Binder design notes: a nanobody against Zophobas morio fatty acyl-CoA reductase

The binder covers a largely greasy patch of the target: two helices lined with leucine, isoleucine and phenylalanine, dotted with lysine and arginine, beside a short strand, the loop that follows it and the flexible start of the chain. The target is fatty acyl-CoA reductase from the beetle Zophobas morio, an enzyme that makes fatty alcohols; the stretch used may be only one of its domains. The binder is a nanobody, which reaches its target mainly through three loops, CDR1, CDR2 and CDR3. Nothing here was measured at the bench: the structures are computed, each edit's effect was called from a structure prediction model's own score for the interface, and whether any design really binds is unknown.

Target sequence: MSNNSQIVNFFKNQTIFLTGGTGLIGKLLVEKLLRTSFDVKKIYILVRAKHGKNCQQRFDHFFNNSCFEKINQENKSKVSFISGDCRKPDLGLKSEDVDILKTETTCIIHAAANVNFR
Starting binder sequence: QVQLVESGGGSVQAGGSLRLSCAASGYTGIILAMGWFRQAPGKEREGVAALYPFLDYTYYADSVKGRFTVSLDNAKNTVYLQMNSLKPEDTALYYCAAVRFPISRNIGIELKYYWGQGTQVTVSA

Predicted starting complex, target first:
Amino acid sequence: MSNNSQIVNFFKNQTIFLTGGTGLIGKLLVEKLLRTSFDVKKIYILVRAKHGKNCQQRFDHFFNNSCFEKINQENKSKVSFISGDCRKPDLGLKSEDVDILKTETTCIIHAAANVNFR
Amino acid sequence: QVQLVESGGGSVQAGGSLRLSCAASGYTGIILAMGWFRQAPGKEREGVAALYPFLDYTYYADSVKGRFTVSLDNAKNTVYLQMNSLKPEDTALYYCAAVRFPISRNIGIELKYYWGQGTQVTVSA
């Protein structure tokens, strides 16, 4: 099995694009990445478009979970949301968001439903 | 090539205990999770218990909480399921499963579970 040192070194200074980030395992991943000294640079979370919600409402809703109780606001600010649909092969991204994926992200994490043992 | 090899299944009377083992070999990536599923005849496969070492998280199905314990020996690359206070409804084929950290540099990489062949657990009344 890989150990925590390999995982820490892998995520250092990464800009991460995360699918499935709103599920249980996805939130636990975000919490671990933000809480520890991984020096993660940025986390872009794929979310489906929802009518009537602005960026702050999406942010507040995402972090409204006790698993984030140890995460400070500076580290929470490393999280941004990209609209899309993880069921689509191209994730349904706008061209400007595809540019973020190609030019900023160094790591993609696919934490959709297939990572759960339910 | 990834291989998962289960052992420890068998027959036991209700109230008894069994310990399942699953040895993993051939991994070339970072493991997100290892654990156990089960499938009884005529039923859908269900998750039983799993460890997520990086996340410091352990999952247990409600039906087994307090009776089953999942654990990991990193030195042996082996995950265990200690099953205590067994009931006839625990009768099933038990599968070891593992999932690699689903990391890629490209959109569209599919995540796959790796599965063992299963070990039978039979609990008689």

Residues are numbered sequentially along each chain, not by an antibody scheme. In the starting model, binder F54 and Y57 (CDR2) and F101 (CDR3) lay on the target's helices, and binder D56 formed a salt bridge with target K32. Binder P102 and S104 paired backbone to backbone with target H110 and I108 on the strand, while several binder residues surrounded target F117. Each design below was built on the incumbent, the best design so far.

The first design carried Y57M + F101Y. Computationally, it bound far less favorably than the starting design, which stayed the incumbent. Y57 had packed on target L24, I25 and L28, and F101 on I7, F11 and L29. The variant gave no pose clear enough to read new contacts from. One edit removed an aromatic ring from a greasy surface and the other added a polar hydroxyl to one, and either may have hurt; the pair cannot be separated.

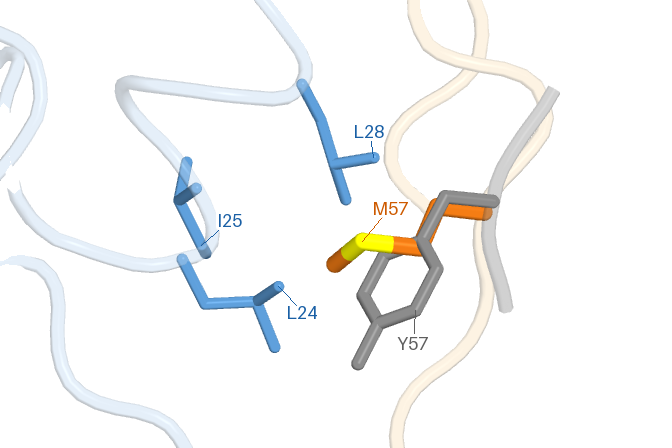
Close-up of Y57M, with the old side chain in gray, the new one in orange and target residues L24, I25 and L28 in blue. In every panel, a dashed line is a polar contact in that particular model; the text follows the consensus of the predictions, so the two can differ.

Next came F54K in CDR2. Annotation for the binder: F54K is predicted to make it bind the target much worse, so the incumbent was kept. F54 had packed on target I7, L29 and K32, with its backbone hydrogen-bonded to K32. The lysine variant had no reliable pose. A likely reason is that a positive charge replaced a greasy ring beside a target lysine.

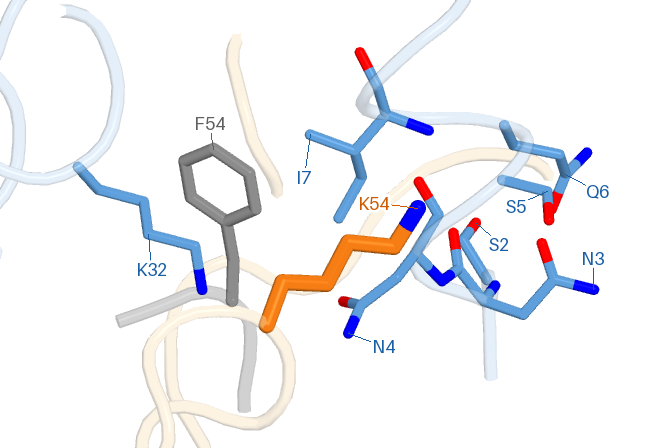
Close-up of F54K, the variant laid onto the earlier design's pose, with target residues S2, N3, N4, S5, Q6, I7 and K32.

Another design combined I31P + L32I + A33P in CDR1 with Y113Q in CDR3. For this set, the model expected binding to fall sharply, and the incumbent stood. P31 moved from target M1 to I7, while I32 and P33 lost the contacts their predecessors had made with V115 and F117. Y113 had packed on N114 and F117 and hydrogen-bonded through its side chain to the backbone of N114 and N116; Q113 only grazed V115 and N116. The backbone pairing between binder P102 and target H110 also vanished. Two rigid prolines may have disturbed CDR1, but the blame cannot be divided among the four edits.

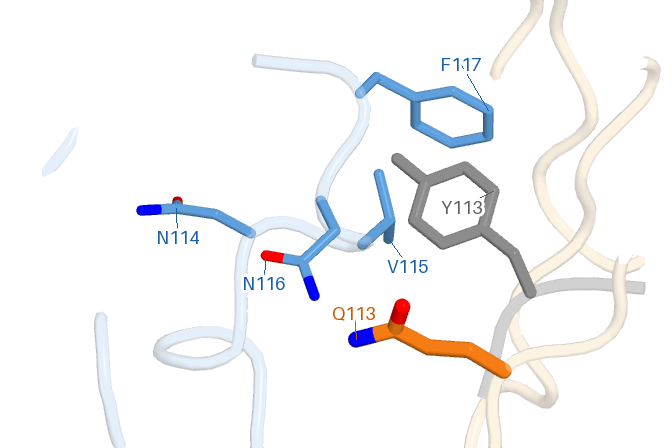
Close-up of Y113Q, with target residues N114, V115, N116 and F117.

I30R changed one CDR1 residue. Once the I30R variant is considered, binding of the binder to the target is expected to increase relative to the incumbent, and the edit was carried forward. I30 had packed on target I7; R30 made only light contact with N3, I7 and F10. Those contacts do not account for the gain, though a long, charged side chain may suit the mixed polar and greasy surroundings.

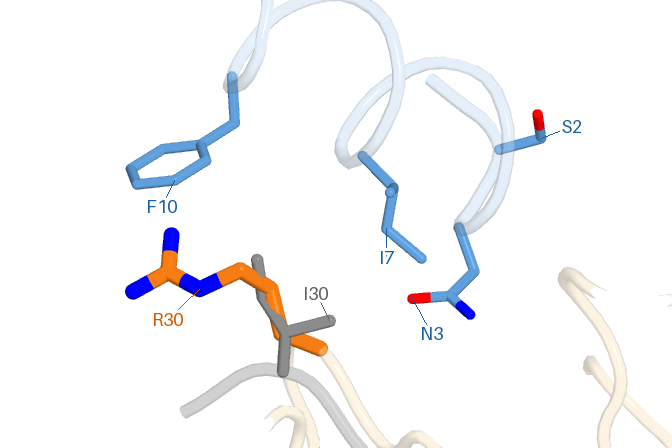
Close-up of I30R, with target residues S2, N3, I7 and F10.

The CDR3 pair I107V + L111V trimmed two greasy side chains. Computationally, the binder carrying it bound comparably to the incumbent, which was retained. V107 still packed on target L91 and L101, as I107 had. V111 kept A113 and V115 but lost N114. The small loss of bulk probably mattered little because most of the packing survived.

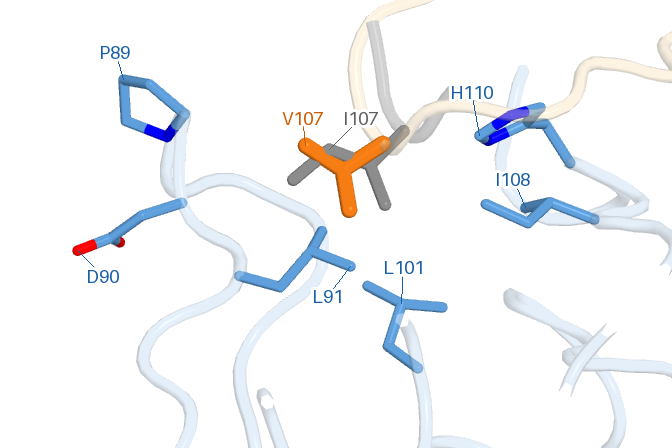
Close-up of I107V, with target residues P89, D90, L91, L101, I108 and H110.

A97Y put a large ring at the base of CDR3. Annotation for the binder: A97Y is predicted to make it bind the target much worse, and it was not kept. Both A97 and Y97 packed on target F117, but the whole pose shifted with the tyrosine. Binder P102 lost its backbone pairing and packing with H110, and I103 came off F10. The added size probably could not be fitted without moving the binder.

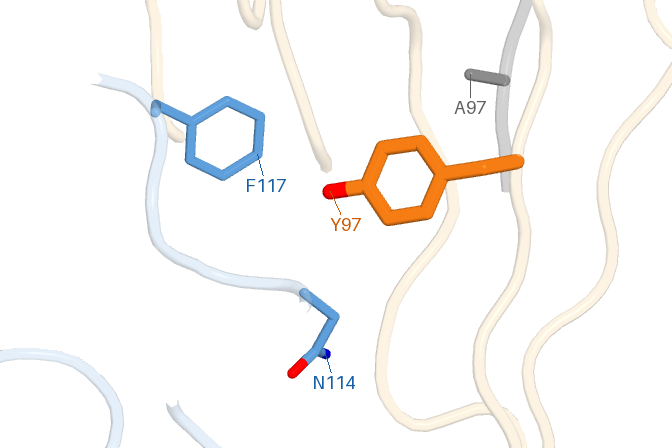
Close-up of A97Y, with target residues N114 and F117.

I103L swapped one greasy CDR3 side chain for another of equal size. For I103L, the model expected binding to fall, and the incumbent stayed. I103 had packed on target F10 and F11, whereas L103 made only slight contact with F10. Binder S104 also lost its hydrogen bond to H110. The spot seems sensitive to side-chain shape as well as greasiness.

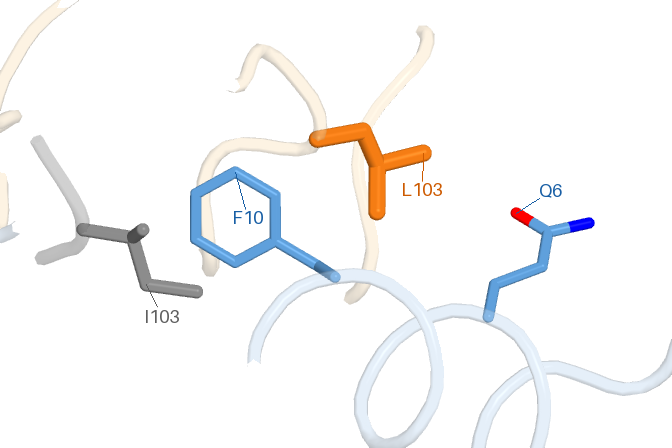
Close-up of I103L, the old binder laid onto the new pose, with target residues Q6 and F10.

Four edits came together in R30K + D56M + Y59P + R105K. Once this variant is considered, binding of the binder to the target is expected to decrease greatly relative to the incumbent, so none was carried forward. K30 and K105 touched the target as lightly as the arginines before them. M56 lost the salt bridge that D56 had made with target K32, and P59 merely brushed R118 where Y59 had packed on F117 and R118. Losing the charge pair and the ring are both plausible causes, but the edits were never separated.

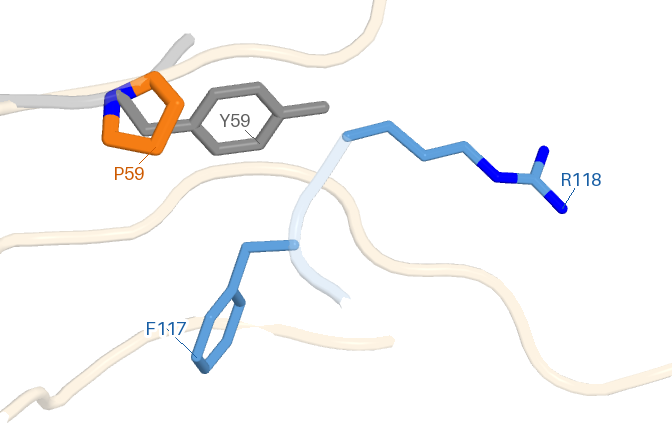
Close-up of Y59P, with target residues F117 and R118.

G35V enlarged a CDR1 residue near target F117. Computationally, the binder carrying G35V bound unfavorably compared with the incumbent, which remained in place. G35 had barely met F117; V35 packed on both V115 and F117. Yet binder L32 lost V115, A33 lost F117, and the Y52 side chain lost its hydrogen bond to the backbone of V115. The extra bulk probably displaced its neighbors.

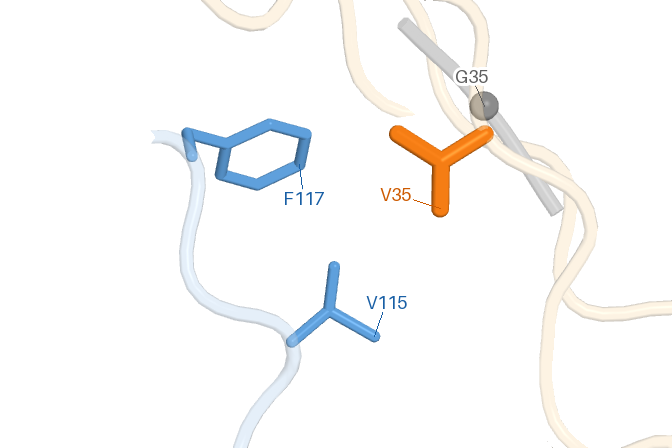
Close-up of G35V, with target residues V115 and F117.

R30V returned a short, greasy side chain to position 30. Annotation for the binder: R30V is predicted to make it bind the target worse, so R30 was kept. V30 packed on target I7, while R30's light contacts with N3 and F10 disappeared. As with I30, packing on I7 did not bring the better prediction, which suggests that greasiness alone is not what this position rewards.

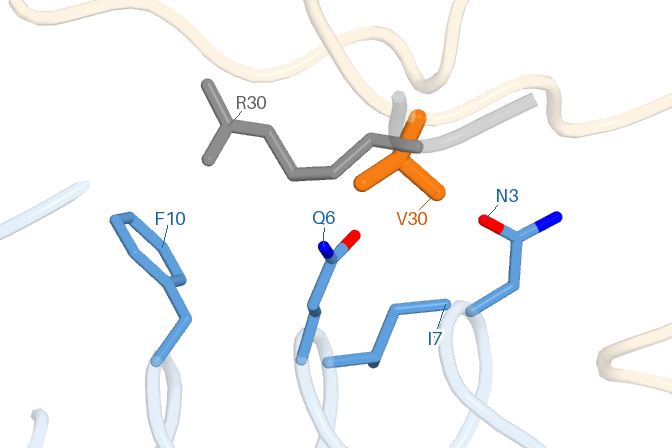
Close-up of R30V, with target residues N3, Q6, I7 and F10.

G29V + V99L added bulk in CDR1 and CDR3. For this pair, the model expected binding to rise, and both edits were carried forward. V29 gained a faint contact with target Q6. V99 had only skimmed F117, whereas L99 packed on V115. The Y113 side chain also gained a hydrogen bond to the backbone of F117. Better greasy contact from L99 may have helped, though the two edits were not tested apart.

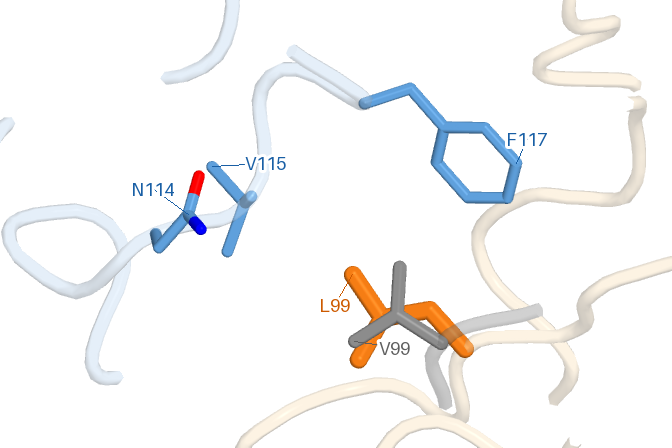
Close-up of V99L, with target residues N114, V115 and F117.

R30N + F54W changed CDR1 and CDR2. Once this variant is considered, binding of the binder to the target is expected to decrease relative to the incumbent, which was kept. R30 had packed on target F10 and hydrogen-bonded through its backbone to Q6; N30 had no steady contact. W54 kept most of F54's packing and added F38 and a hydrogen bond to N4. Even so, binder D56 lost its salt bridge with K32 and L55 lost I25. The larger ring may have disturbed its neighbors, but the loss of R30 could matter as much.

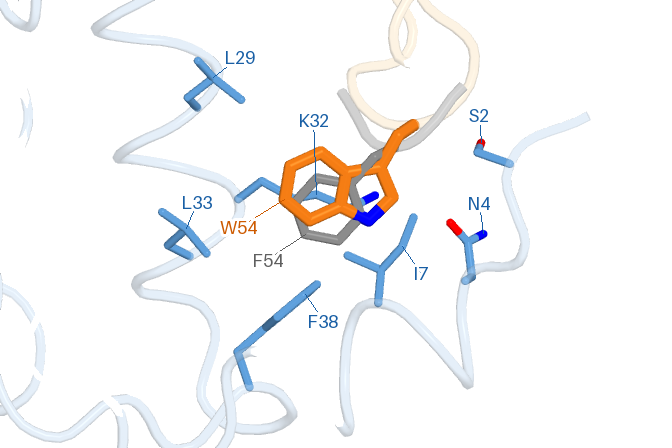
Close-up of F54W, with target residues S2, N4, I7, L29, K32, L33 and F38.

L32M + S104T + I109V + L111T spanned CDR1 and CDR3. Computationally, the binder carrying these edits bound favorably compared with the incumbent, and all four were carried forward. M32 still packed on target V115. T104 kept the backbone pairing with I108 and the hydrogen bond to H110, and also packed on H110. V109 touched H110 and A113 more lightly than I109 had touched H110, and T111 kept A113 but lost N114. Threonine's extra methyl at position 104 may have helped, but the gain belongs to the group.

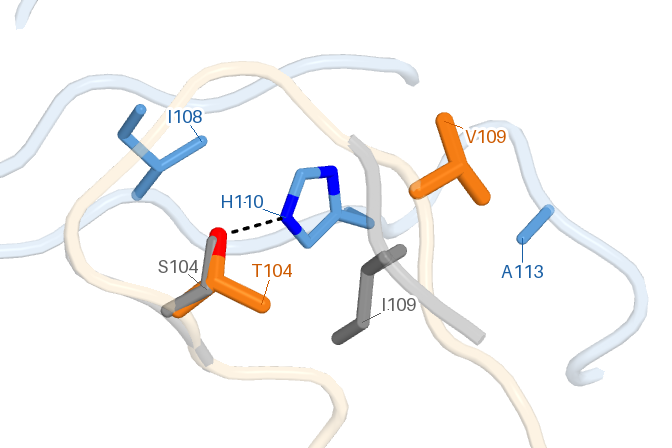
Close-up of S104T and I109V, with target residues I108, H110 and A113.

Y113F removed a single hydroxyl from CDR3. Annotation for the binder: Y113F is predicted to make it bind the target no differently, and the incumbent was retained. F113 still packed on target N114 and F117, but the side chain's hydrogen bonds to the backbone of those residues were gone. The retained ring contact, along with a new hydrogen bond from the Y52 side chain to the backbone of F117, may have made up for them.

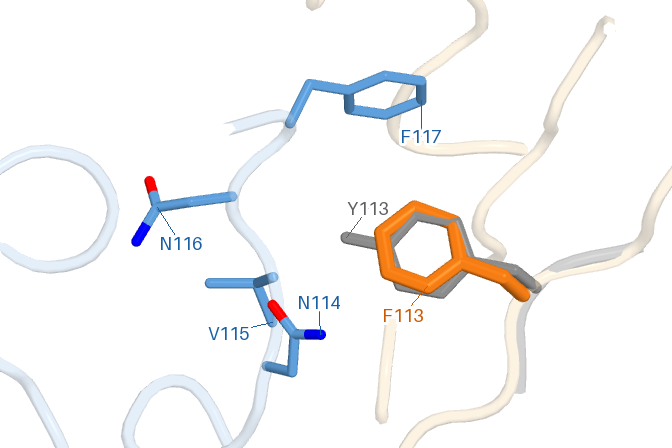
Close-up of Y113F, with target residues N114, V115, N116 and F117.

I103E placed a negative charge in CDR3. For I103E, the model expected binding to fall sharply, so I103 was kept. I103 had packed on target F10 and F11, while E103 scarcely reached F10. A charged side chain is probably a poor partner for two phenylalanines.

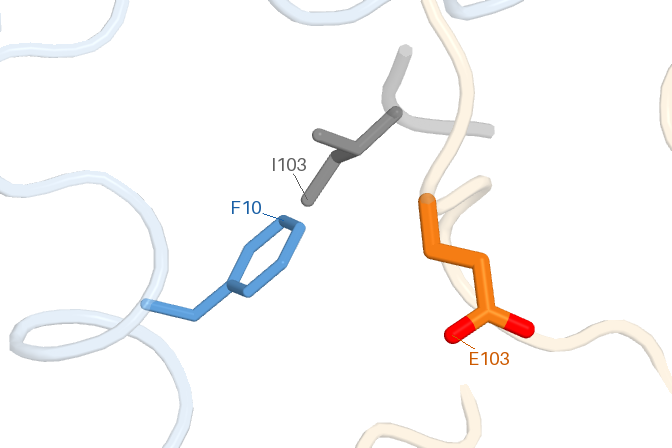
Close-up of I103E, the old binder laid onto the new pose, with target residue F10.

Y52F + Y57R + L99R + V109R brought three arginines into the interface. Once this variant is considered, binding of the binder to the target is expected to decrease greatly relative to the incumbent, which stayed. Y52 had packed on target I25 and hydrogen-bonded through its side chain to the backbone of V115; Y57 had packed on L24, I25 and L28, and L99 on V115. V109 had made light contact with H110 and A113. No dependable pose emerged. Putting charge against greasy residues is a likely problem, but no single edit can be blamed.

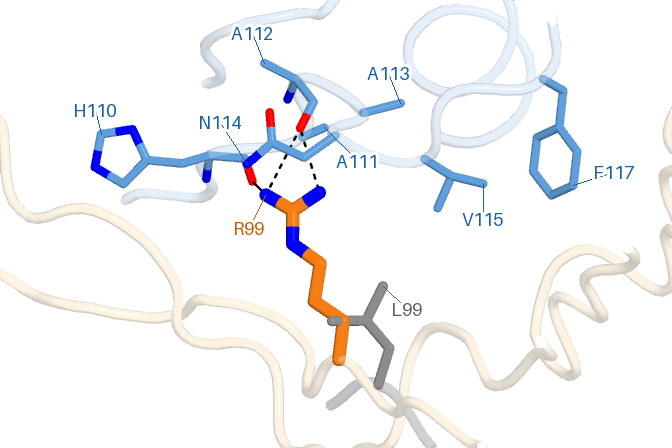
Close-up of L99R, with target residues H110, A111, A112, A113, N114, V115 and F117.

A33H + P53F + F54Y + Y59L altered CDR1 and CDR2. Computationally, the binder carrying them bound far less favorably than the incumbent, and none was kept. H33 lost A33's packing on target F117, and F53 packed on M1. Y54 kept much of F54's greasy contact and gained a hydrogen bond to S37, but lost N4 and V8. L59 kept F117 but lost the packing and hydrogen bond that Y59 had made with R118. The pose shifted, perhaps because larger side chains were forced in at positions 33 and 53; the edits cannot be ranked.

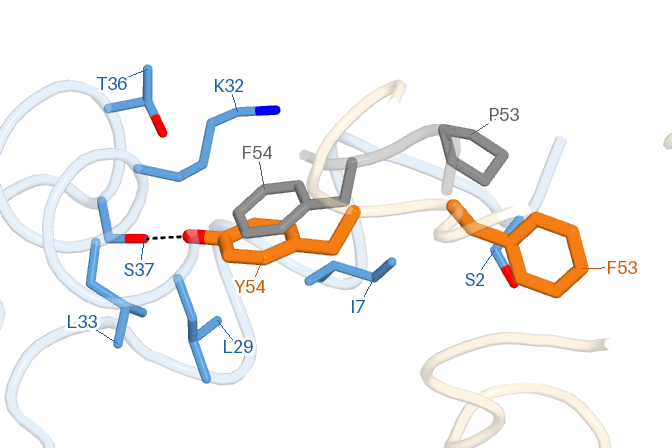
Close-up of F54Y and P53F, with target residues S2, I7, L29, K32, L33, T36 and S37.

The overall best design was therefore the one that carried I30R, G29V + V99L, and L32M + S104T + I109V + L111T. Its binding was predicted to be far better than that of the start, with a confidently modelled interface.

Best binder sequence: QVQLVESGGGSVQAGGSLRLSCAASGYTVRIMAMGWFRQAPGKEREGVAALYPFLDYTYYADSVKGRFTVSLDNAKNTVYLQMNSLKPEDTALYYCAALRFPITRNIGVETKYYWGQGTQVTVSA

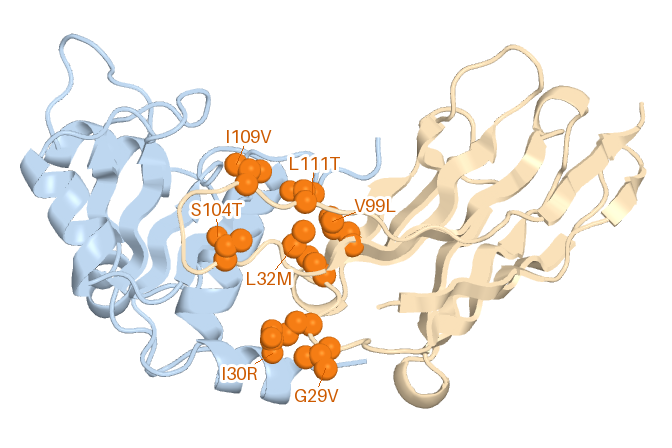
The whole final complex, with the target in pale blue, the binder in pale orange and the side chains that differ from the start as orange spheres.

What this target wants, as far as the predictions go, is a greasy, well-shaped contact with its helices. They favor isoleucine at binder position 103, against target F10 and F11, over both leucine and glutamate. They favor phenylalanine at 54, near I7, L29 and K32: lysine alone was much worse, while tryptophan and tyrosine appeared only in losing groups. Tyrosine at 57 is the safer choice over L24, I25 and L28, though its replacements were also tested only in company.

Around target F117, the predictions favor small residues at binder positions 35 and 97, since added bulk cost binding at both. Position 113 seems to need its aromatic ring more than its hydroxyl. Position 30 favors arginine over isoleucine or valine, for reasons the contacts leave open. Keeping D56 opposite target K32 and Y59 beside R118 looks prudent, but neither was tested alone. Along the strand, the backbone pairing of binder positions 102 and 104 with H110 and I108 is worth preserving, and threonine at 104 is compatible with it. Leucine at 99 and threonine at 111 came in with winning groups, so their own shares are unknown. The main things to avoid are charge facing the greasy helices, extra bulk near F117, and proline in CDR1, the last with less certainty because it was never tried by itself.